Target, a staphylococcal nuclease homologue from Burkholderiales: MLSATLLCLVVGISDGDTLTARCGQPGAYEQVKVRIHTIDAPERKQPFGNRSRESLSELCFQQQARIQHLDTDRYGRTVASVECRGKDVAQHQVSTGMAWENMRRDAVTP

Starting binder, a nanobody (VHH): QVQLVESGGGLVQAGGSLRLSCTASGYTFIKYSMAWYRQAPGKERELVAAIMDSGTANYADSVKGRFTISRDNTKNTVSLQMDSLKPEDTAVYYCNALKVDEDDLDFEEFWGQGTQVTVSS

Predicted structure:
Amino acid sequence: MLSATLLCLVVGISDGDTLTARCGQPGAYEQVKVRIHTIDAPERKQPFGNRSRESLSELCFQQQARIQHLDTDRYGRTVASVECRGKDVAQHQVSTGMAWENMRRDAVTP
Amino acid sequence: QVQLVESGGGLVQAGGSLRLSCTASGYTFIKYSMAWYRQAPGKERELVAAIMDSGTANYADSVKGRFTISRDNTKNTVSLQMDSLKPEDTAVYYCNALKVDEDDLDFEEFWGQGTQVTVSS
């Protein structure tokens, strides 16, 4: 089974585990909402939510990201592993205390 | 519709400073991510700096520490303070607005017409 790896521009950050990326070619760009695989981050209103979002923003906002599509959740988000600035985003967020690992592959972020 | 108008470009000697300004007309400015891009002759347009609705900013490595992006949501303005200018900063600078909604898979993107910055030796 083939997993597509795409180079996309990160154009928005929703919270510490969710971003929006623009993928494709000139004239045919698609915007996809990406849920970063295996982690949960606090929502913006929760303790550390703004710091978690800021951490993801400093790493990924307006950066080219490598996005490996793994699944699509029931809300239409792309579930993916993401690399920004040469760093695995899930590992970065967990190792800096900005997110928790979530081992359920089908987990829906609240 | 959002319309973007840049100002503040010009000719400056190396080591000098300029402040670019971009004023947005239209509704919902606060919902947009704002950015400055630049394009030198014969080169591709590149990101210079971007600022989220939260005020979180990101910078190209080549300008970090020299340029500061800021936004004023009450005046619908994004600014780029450019200090310690170098000849390689010479380019047309473009203001960019991109709308990011929580559940919107479509995007709205707007560009200004550009303002020339020329840094002489």

The site on the target combines a helical stretch (R53, E54, S57, E58), strand residues (V11 to S14, T20, R22, Q31 to K33, Q62, Q63) and the loop residues F61 and R85. Residues are numbered sequentially along each chain, not by an antibody scheme.

All structures here, and all verdicts on whether binding rises, falls or holds, come from computation rather than measurement. Each design makes substitutions in the template, the best binder so far. The first template is the starting nanobody, which has no reliably predicted position on the target.

## Design 1

Is the variant with S33->L in CDR1, T56->R in CDR2 and F107->T in CDR3 predicted to strengthen or weaken binding?

Result: It is predicted to weaken it. The substitutions add bulk, add a positive charge and remove an aromatic ring, respectively. Neither binder docks reliably, so contacts cannot explain the decline. The template stays.

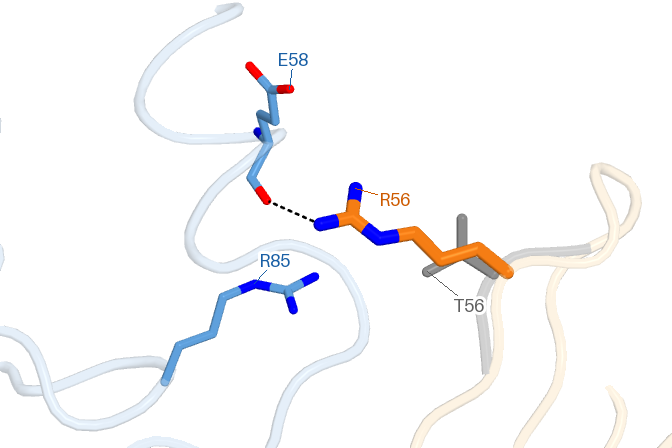
T56->R near target E58 and R85, with the old binder laid onto the new pose; in the close-ups, old side chains are gray, new ones orange and target residues blue. Throughout, dashed lines are the polar contacts of just the one model drawn; the text follows the consensus of the predictions, so the two can differ.

## Design 2

How would you characterise the binding outcome of D53->R in CDR2?

Result: Predicted binding is impaired. This lone substitution reverses a charge, which suggests that acid suits the position better than base. With no dependable pose before or after, no particular contact can be blamed. The template keeps D53.

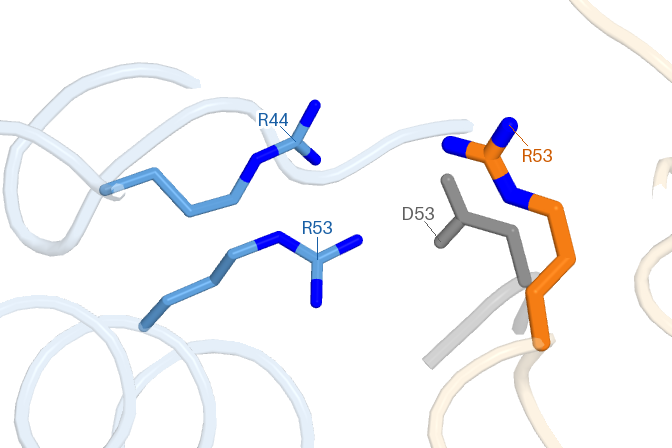
D53->R with target R44 and R53.

## Design 3

With T56->V in CDR2 and L105->P and F107->Y in CDR3, does the variant bind more tightly than the template?

Result: No, it is predicted to bind about as tightly. Valine replaces a hydroxyl with a methyl, proline restricts the backbone and tyrosine adds a hydroxyl. The binder's placement remains uncertain, so the tie says little about what these positions tolerate. None is carried forward.

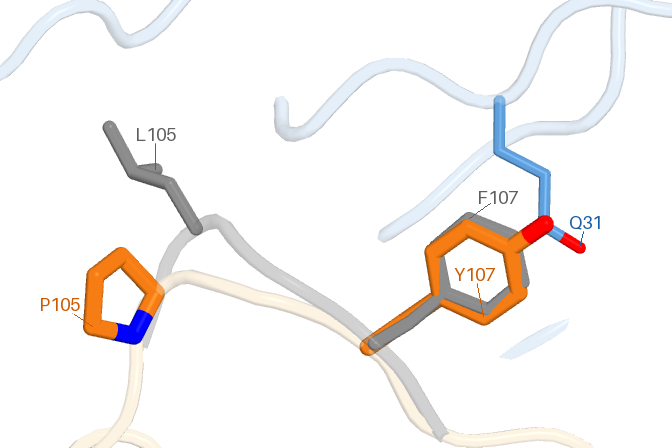
F107->Y and L105->P with target Q31, the old binder laid onto the new pose.

## Design 4

If M52->I and T56->A in CDR2 and K99->Y in CDR3 were the only differences from the template, would binding remain the same?

Result: No, it is predicted to increase greatly, and a credible pose appears. Binder I52 rests against target S57 and F61, and binder A56 against target E54. Binder Y99 makes no consistent contact with the target.

A branched, less flexible isoleucine may fit beside the phenylalanine ring better than methionine, and a small alanine may let CDR2 approach the helix. Y99 could act indirectly on CDR3. No substitution can be credited alone, and all three enter the new template.

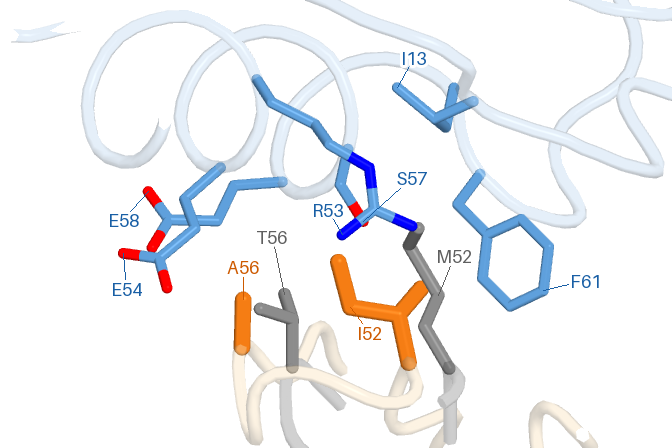
M52->I and T56->A with target I13, R53, E54, S57, E58 and F61.

## Design 5

Are the CDR2 substitutions A50->L, I52->L and A56->G together predicted to strengthen or weaken binding?

Result: They are predicted to weaken it sharply, and the pose becomes unreliable. In the template, A50 sits against target F61 and Q62, I52 against S57 and F61, and A56 against E54. Leucine may crowd position 50 or fit position 52 poorly, while glycine removes the methyl at 56 and loosens the backbone. These effects cannot be separated. The template stays.

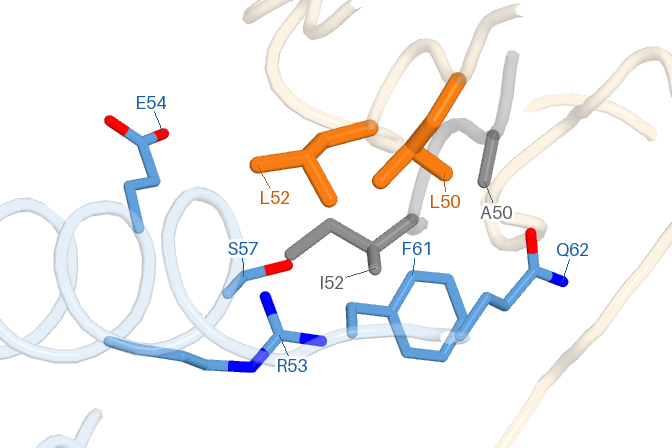
I52->L and A50->L with target R53, E54, S57, F61 and Q62.

## Design 6

What is the binding outcome of A50->G in CDR2 with V100->S and L105->F in CDR3?

Result: Predicted binding is severely impaired, with no trustworthy docking. The template's A50 touches target F61 and Q62, its V100 covers V11 and T20, and its L105 lies along Q31, V32 and K33. Glycine and serine supply less nonpolar surface, and phenylalanine puts a rigid ring against the strand. Any of these could disturb the fit, and none is kept.

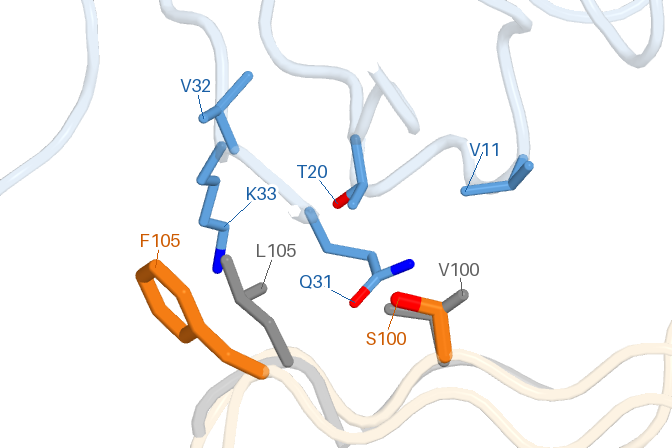
L105->F and V100->S with target V11, T20, Q31, V32 and K33, the variant laid onto the earlier design's pose.

## Design 7

Does the variant with A50->Y and Y59->Q in CDR2 and E109->D in CDR3 bind more tightly than the template?

Result: No, it is predicted to bind far less tightly and has no clear position on the target. Tyrosine may be too large for the place A50 occupies by target F61 and Q62. Binder E109 forms a salt bridge with target R22, which the shorter aspartate may struggle to reach. Binder Y59 only grazes target R85, making it a less obvious cause. The template is unchanged.

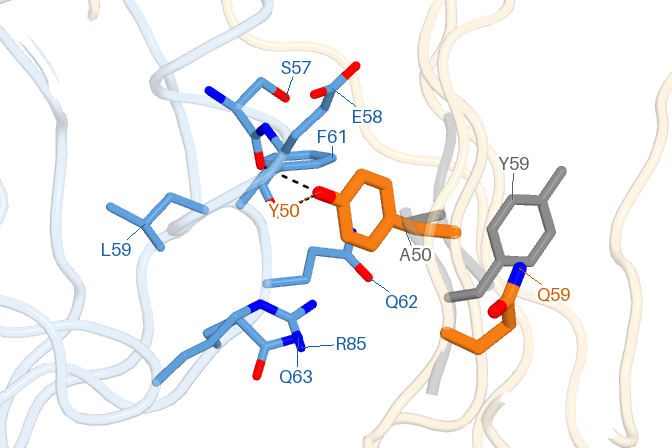
A50->Y and Y59->Q with target S57, E58, L59, F61, Q62, Q63 and R85.

## Design 8

With D53->I in CDR2 and L98->I and L105->M in CDR3, would binding remain the same?

Result: No, it is predicted to fall steeply, leaving the pose uncertain. The template's D53 pairs with target R44 and R53, and isoleucine cannot form such salt bridges. Losing the acid is a plausible cause, consistent with design 2. However, the other substitutions reshape binder L98, which meets target V11 and F61, and L105, which meets Q31 to K33, so they may contribute. The template stays.

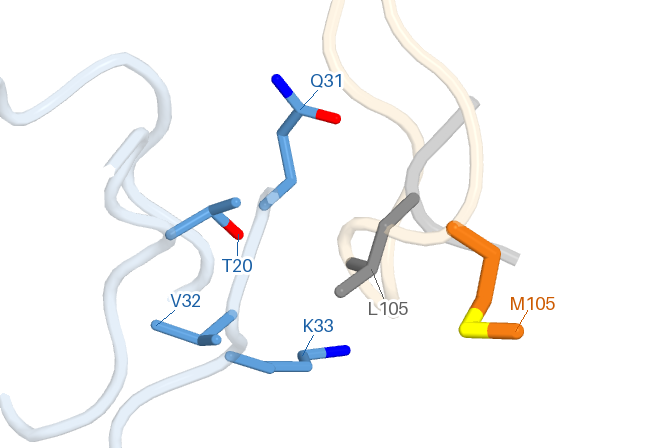
L105->M with target T20, Q31, V32 and K33, the variant laid onto the earlier design's pose.

## Design 9

Is F107->L in CDR3 predicted to strengthen or weaken binding?

Result: It is predicted to strengthen it greatly. Binder F107 touches target V11, R22 and Q31. Leucine keeps the V11 and Q31 contacts and gives up R22, while the backbone of nearby binder L105 gains a hydrogen bond to target Q31. The smaller side chain probably lets the loop settle against the strand while still covering the nonpolar V11. This design becomes the template.

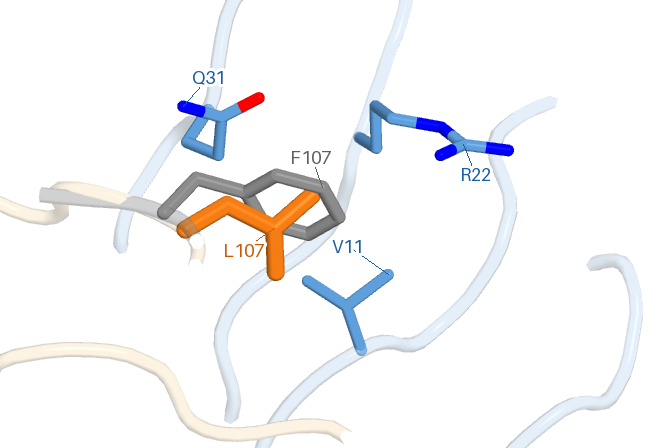
F107->L with target V11, R22 and Q31.

## Design 10

How would you describe the binding outcome of E109->F in CDR3?

Result: Predicted binding is heavily impaired, and the binder no longer docks convincingly. Phenylalanine is bulky and uncharged, so it cannot reproduce the salt bridge from binder E109 to target R22. That pairing may help anchor the loop. The template keeps E109.

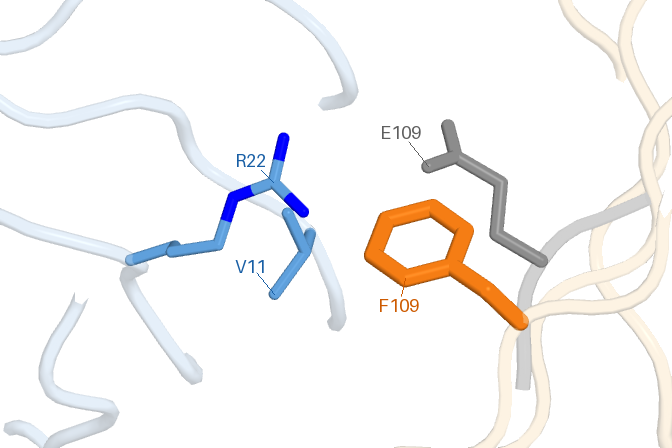
E109->F with target V11 and R22.

## Design 11

Does the variant with L98->Y in CDR3 bind more tightly than the template?

Result: No, it is predicted to bind less tightly. Binder L98 spans target V11 and F61, whereas tyrosine keeps V11 but exchanges F61 for Q62. Target Q62 in turn loses its packing with binder Y37 and its hydrogen bond with binder N96. The ring appears to gain its new contact at its neighbours' expense. L98 stays.

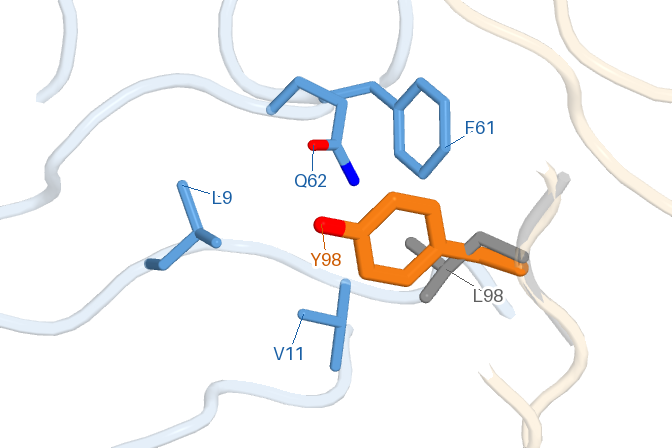
L98->Y with target L9, V11, F61 and Q62.

## Design 12

If L105->D in CDR3 were the only difference from the template, would binding remain the same?

Result: No, it is predicted to decrease. Aspartate keeps the backbone hydrogen bond to target Q31 and gains a salt bridge with K33. However, leucine's packing along target Q31, V32 and K33 disappears, as does the contact between binder L107 and Q31. The charge pair seems not to repay the lost nonpolar cover, perhaps because water competes for both charges. L105 stays.

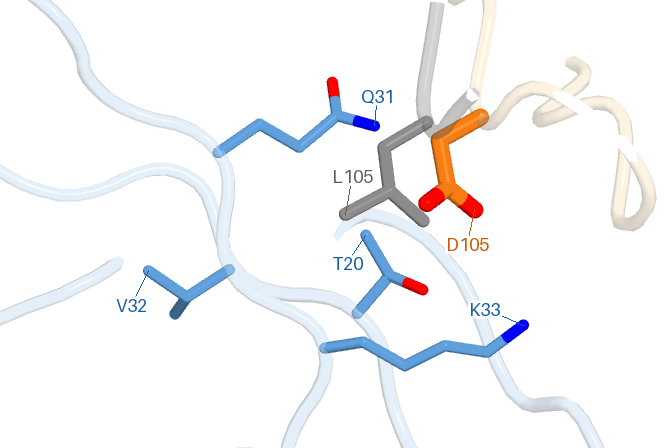
L105->D with target T20, Q31, V32 and K33.

## Design 13

Are A50->Q and A56->R in CDR2, with L107->V in CDR3, predicted to strengthen or weaken binding?

Result: They are predicted to weaken it drastically, and no reliable pose remains. Long polar side chains replace the alanines that sit against target F61 and Q62 (binder 50) and E54 (binder 56). Arginine could in principle pair with E54, but may lack room. Valine may be too short to reach target V11 and Q31 as L107 does. The cause is unresolved, and the template stays.

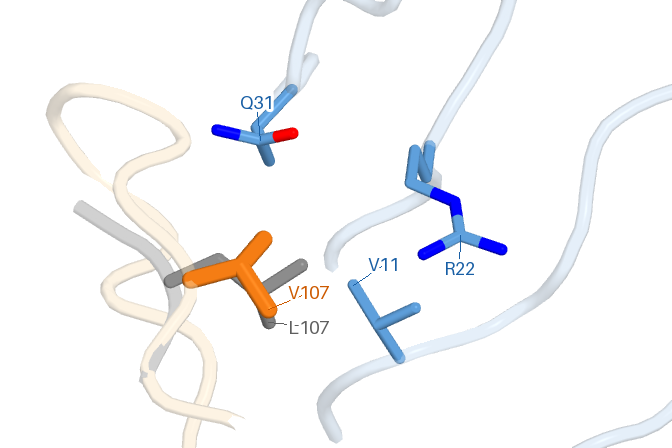
L107->V with target V11, R22 and Q31, the variant laid onto the earlier design's pose.

## Design 14

What binding outcome follows from E109->Y in CDR3?

Result: Predicted binding is greatly impaired, and the docking becomes doubtful. Tyrosine can form hydrogen bonds, but lacks the charge that pairs binder E109 with target R22. Together with design 10, this suggests that the position needs its acid, has no room for a ring, or both. E109 stays.

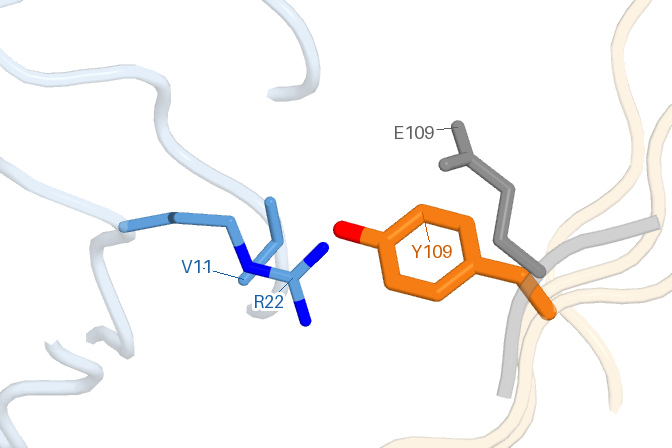
E109->Y with target V11 and R22.

## Design 15

With L98->F in CDR3, does the variant bind more tightly than the template?

Result: No, predicted binding is weaker. Phenylalanine touches target Q62 but loses leucine's contacts with V11 and F61. As with tyrosine, binder Y37 no longer lies against Q62, and binder N96 loses its hydrogen bond to it. The shared pattern points to the ring itself rather than tyrosine's hydroxyl. L98 stays.

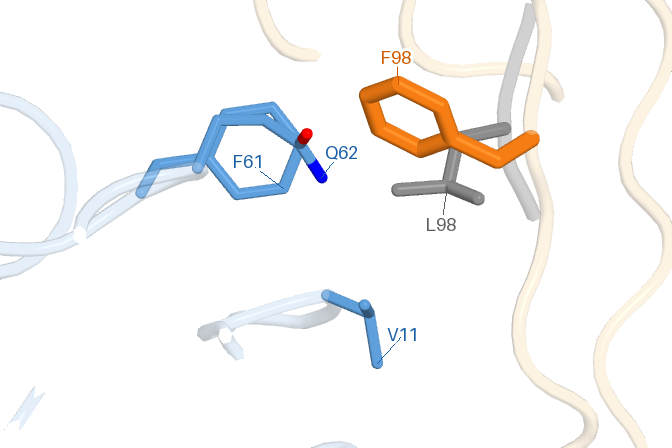
L98->F with target V11, F61 and Q62.

## Design 16

Would binding remain the same with S54->G in CDR2 and E102->R and E109->D in CDR3?

Result: No, it is predicted to drop sharply, with no dependable pose. Glycine removes the hydroxyl of binder S54, which hydrogen-bonds to target E54. Binder E102 hydrogen-bonds to target S14 and holds K33 through both a backbone hydrogen bond and a salt bridge, so arginine would bring like charges together. Aspartate shortens the acid that pairs with target R22. Each could contribute, and none is kept.

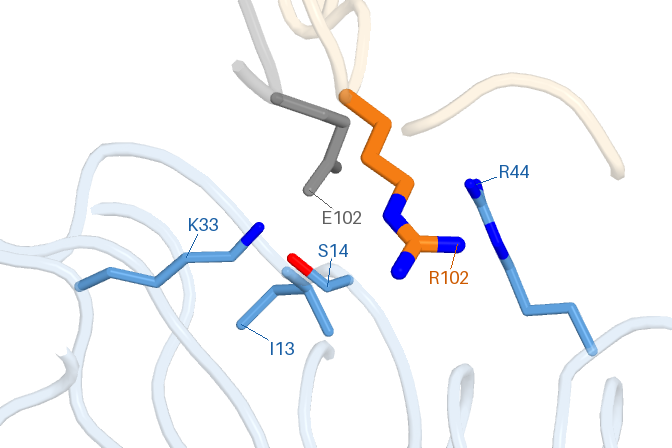
E102->R with target I13, S14, K33 and R44, the variant laid onto the earlier design's pose.

## The resulting binder

The best overall is design 9, which carries M52->I, T56->A, K99->Y and F107->L. It is predicted to bind far better than the start, and its interface is modelled with moderate confidence.

Final sequence: QVQLVESGGGLVQAGGSLRLSCTASGYTFIKYSMAWYRQAPGKERELVAAIIDSGAANYADSVKGRFTISRDNTKNTVSLQMDSLKPEDTAVYYCNALYVDEDDLDLEEFWGQGTQVTVSS

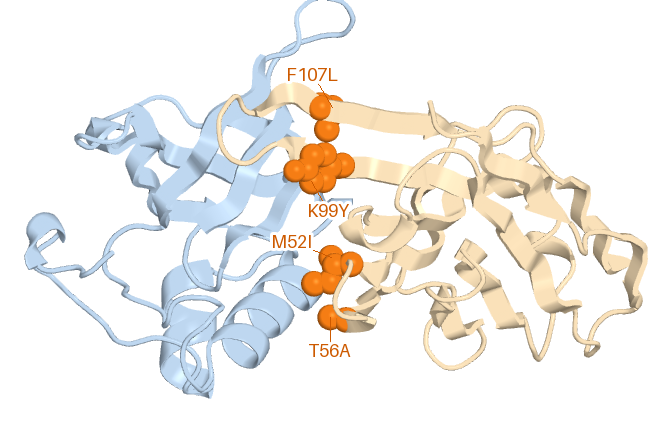
The whole final complex, with the target pale blue, the binder pale orange and the side chains that differ from the start as orange spheres.

## What this target wants

The predictions favor aliphatic side chains on CDR3: L98 against target V11 and F61, V100 against V11 and T20, L105 along Q31 to K33, and L107 against V11 and Q31. Single substitutions support the three leucines.

At target F61 and the helix, they favor compact binder residues: S33, A50, I52 and A56. Every design that replaces A50, whether with a larger or smaller residue, fares far worse, though these positions are only tested in combinations.

Binder acids meet the target's bases, D53 with R53, E102 with K33 and E109 with R22. Hydrogen bonds link binder Y37 and N96 to target Q62, binder S54 to target E54, and binder N58 to the target backbone at S57 and F61. Binder K64 lies near the like-charged target R85, a possible weak point that remains untested.

The predictions argue against aromatic rings at binder positions 98 and 109, phenylalanine in place of leucine at 107, arginine at 53, and trading the packing of L105 for a salt bridge.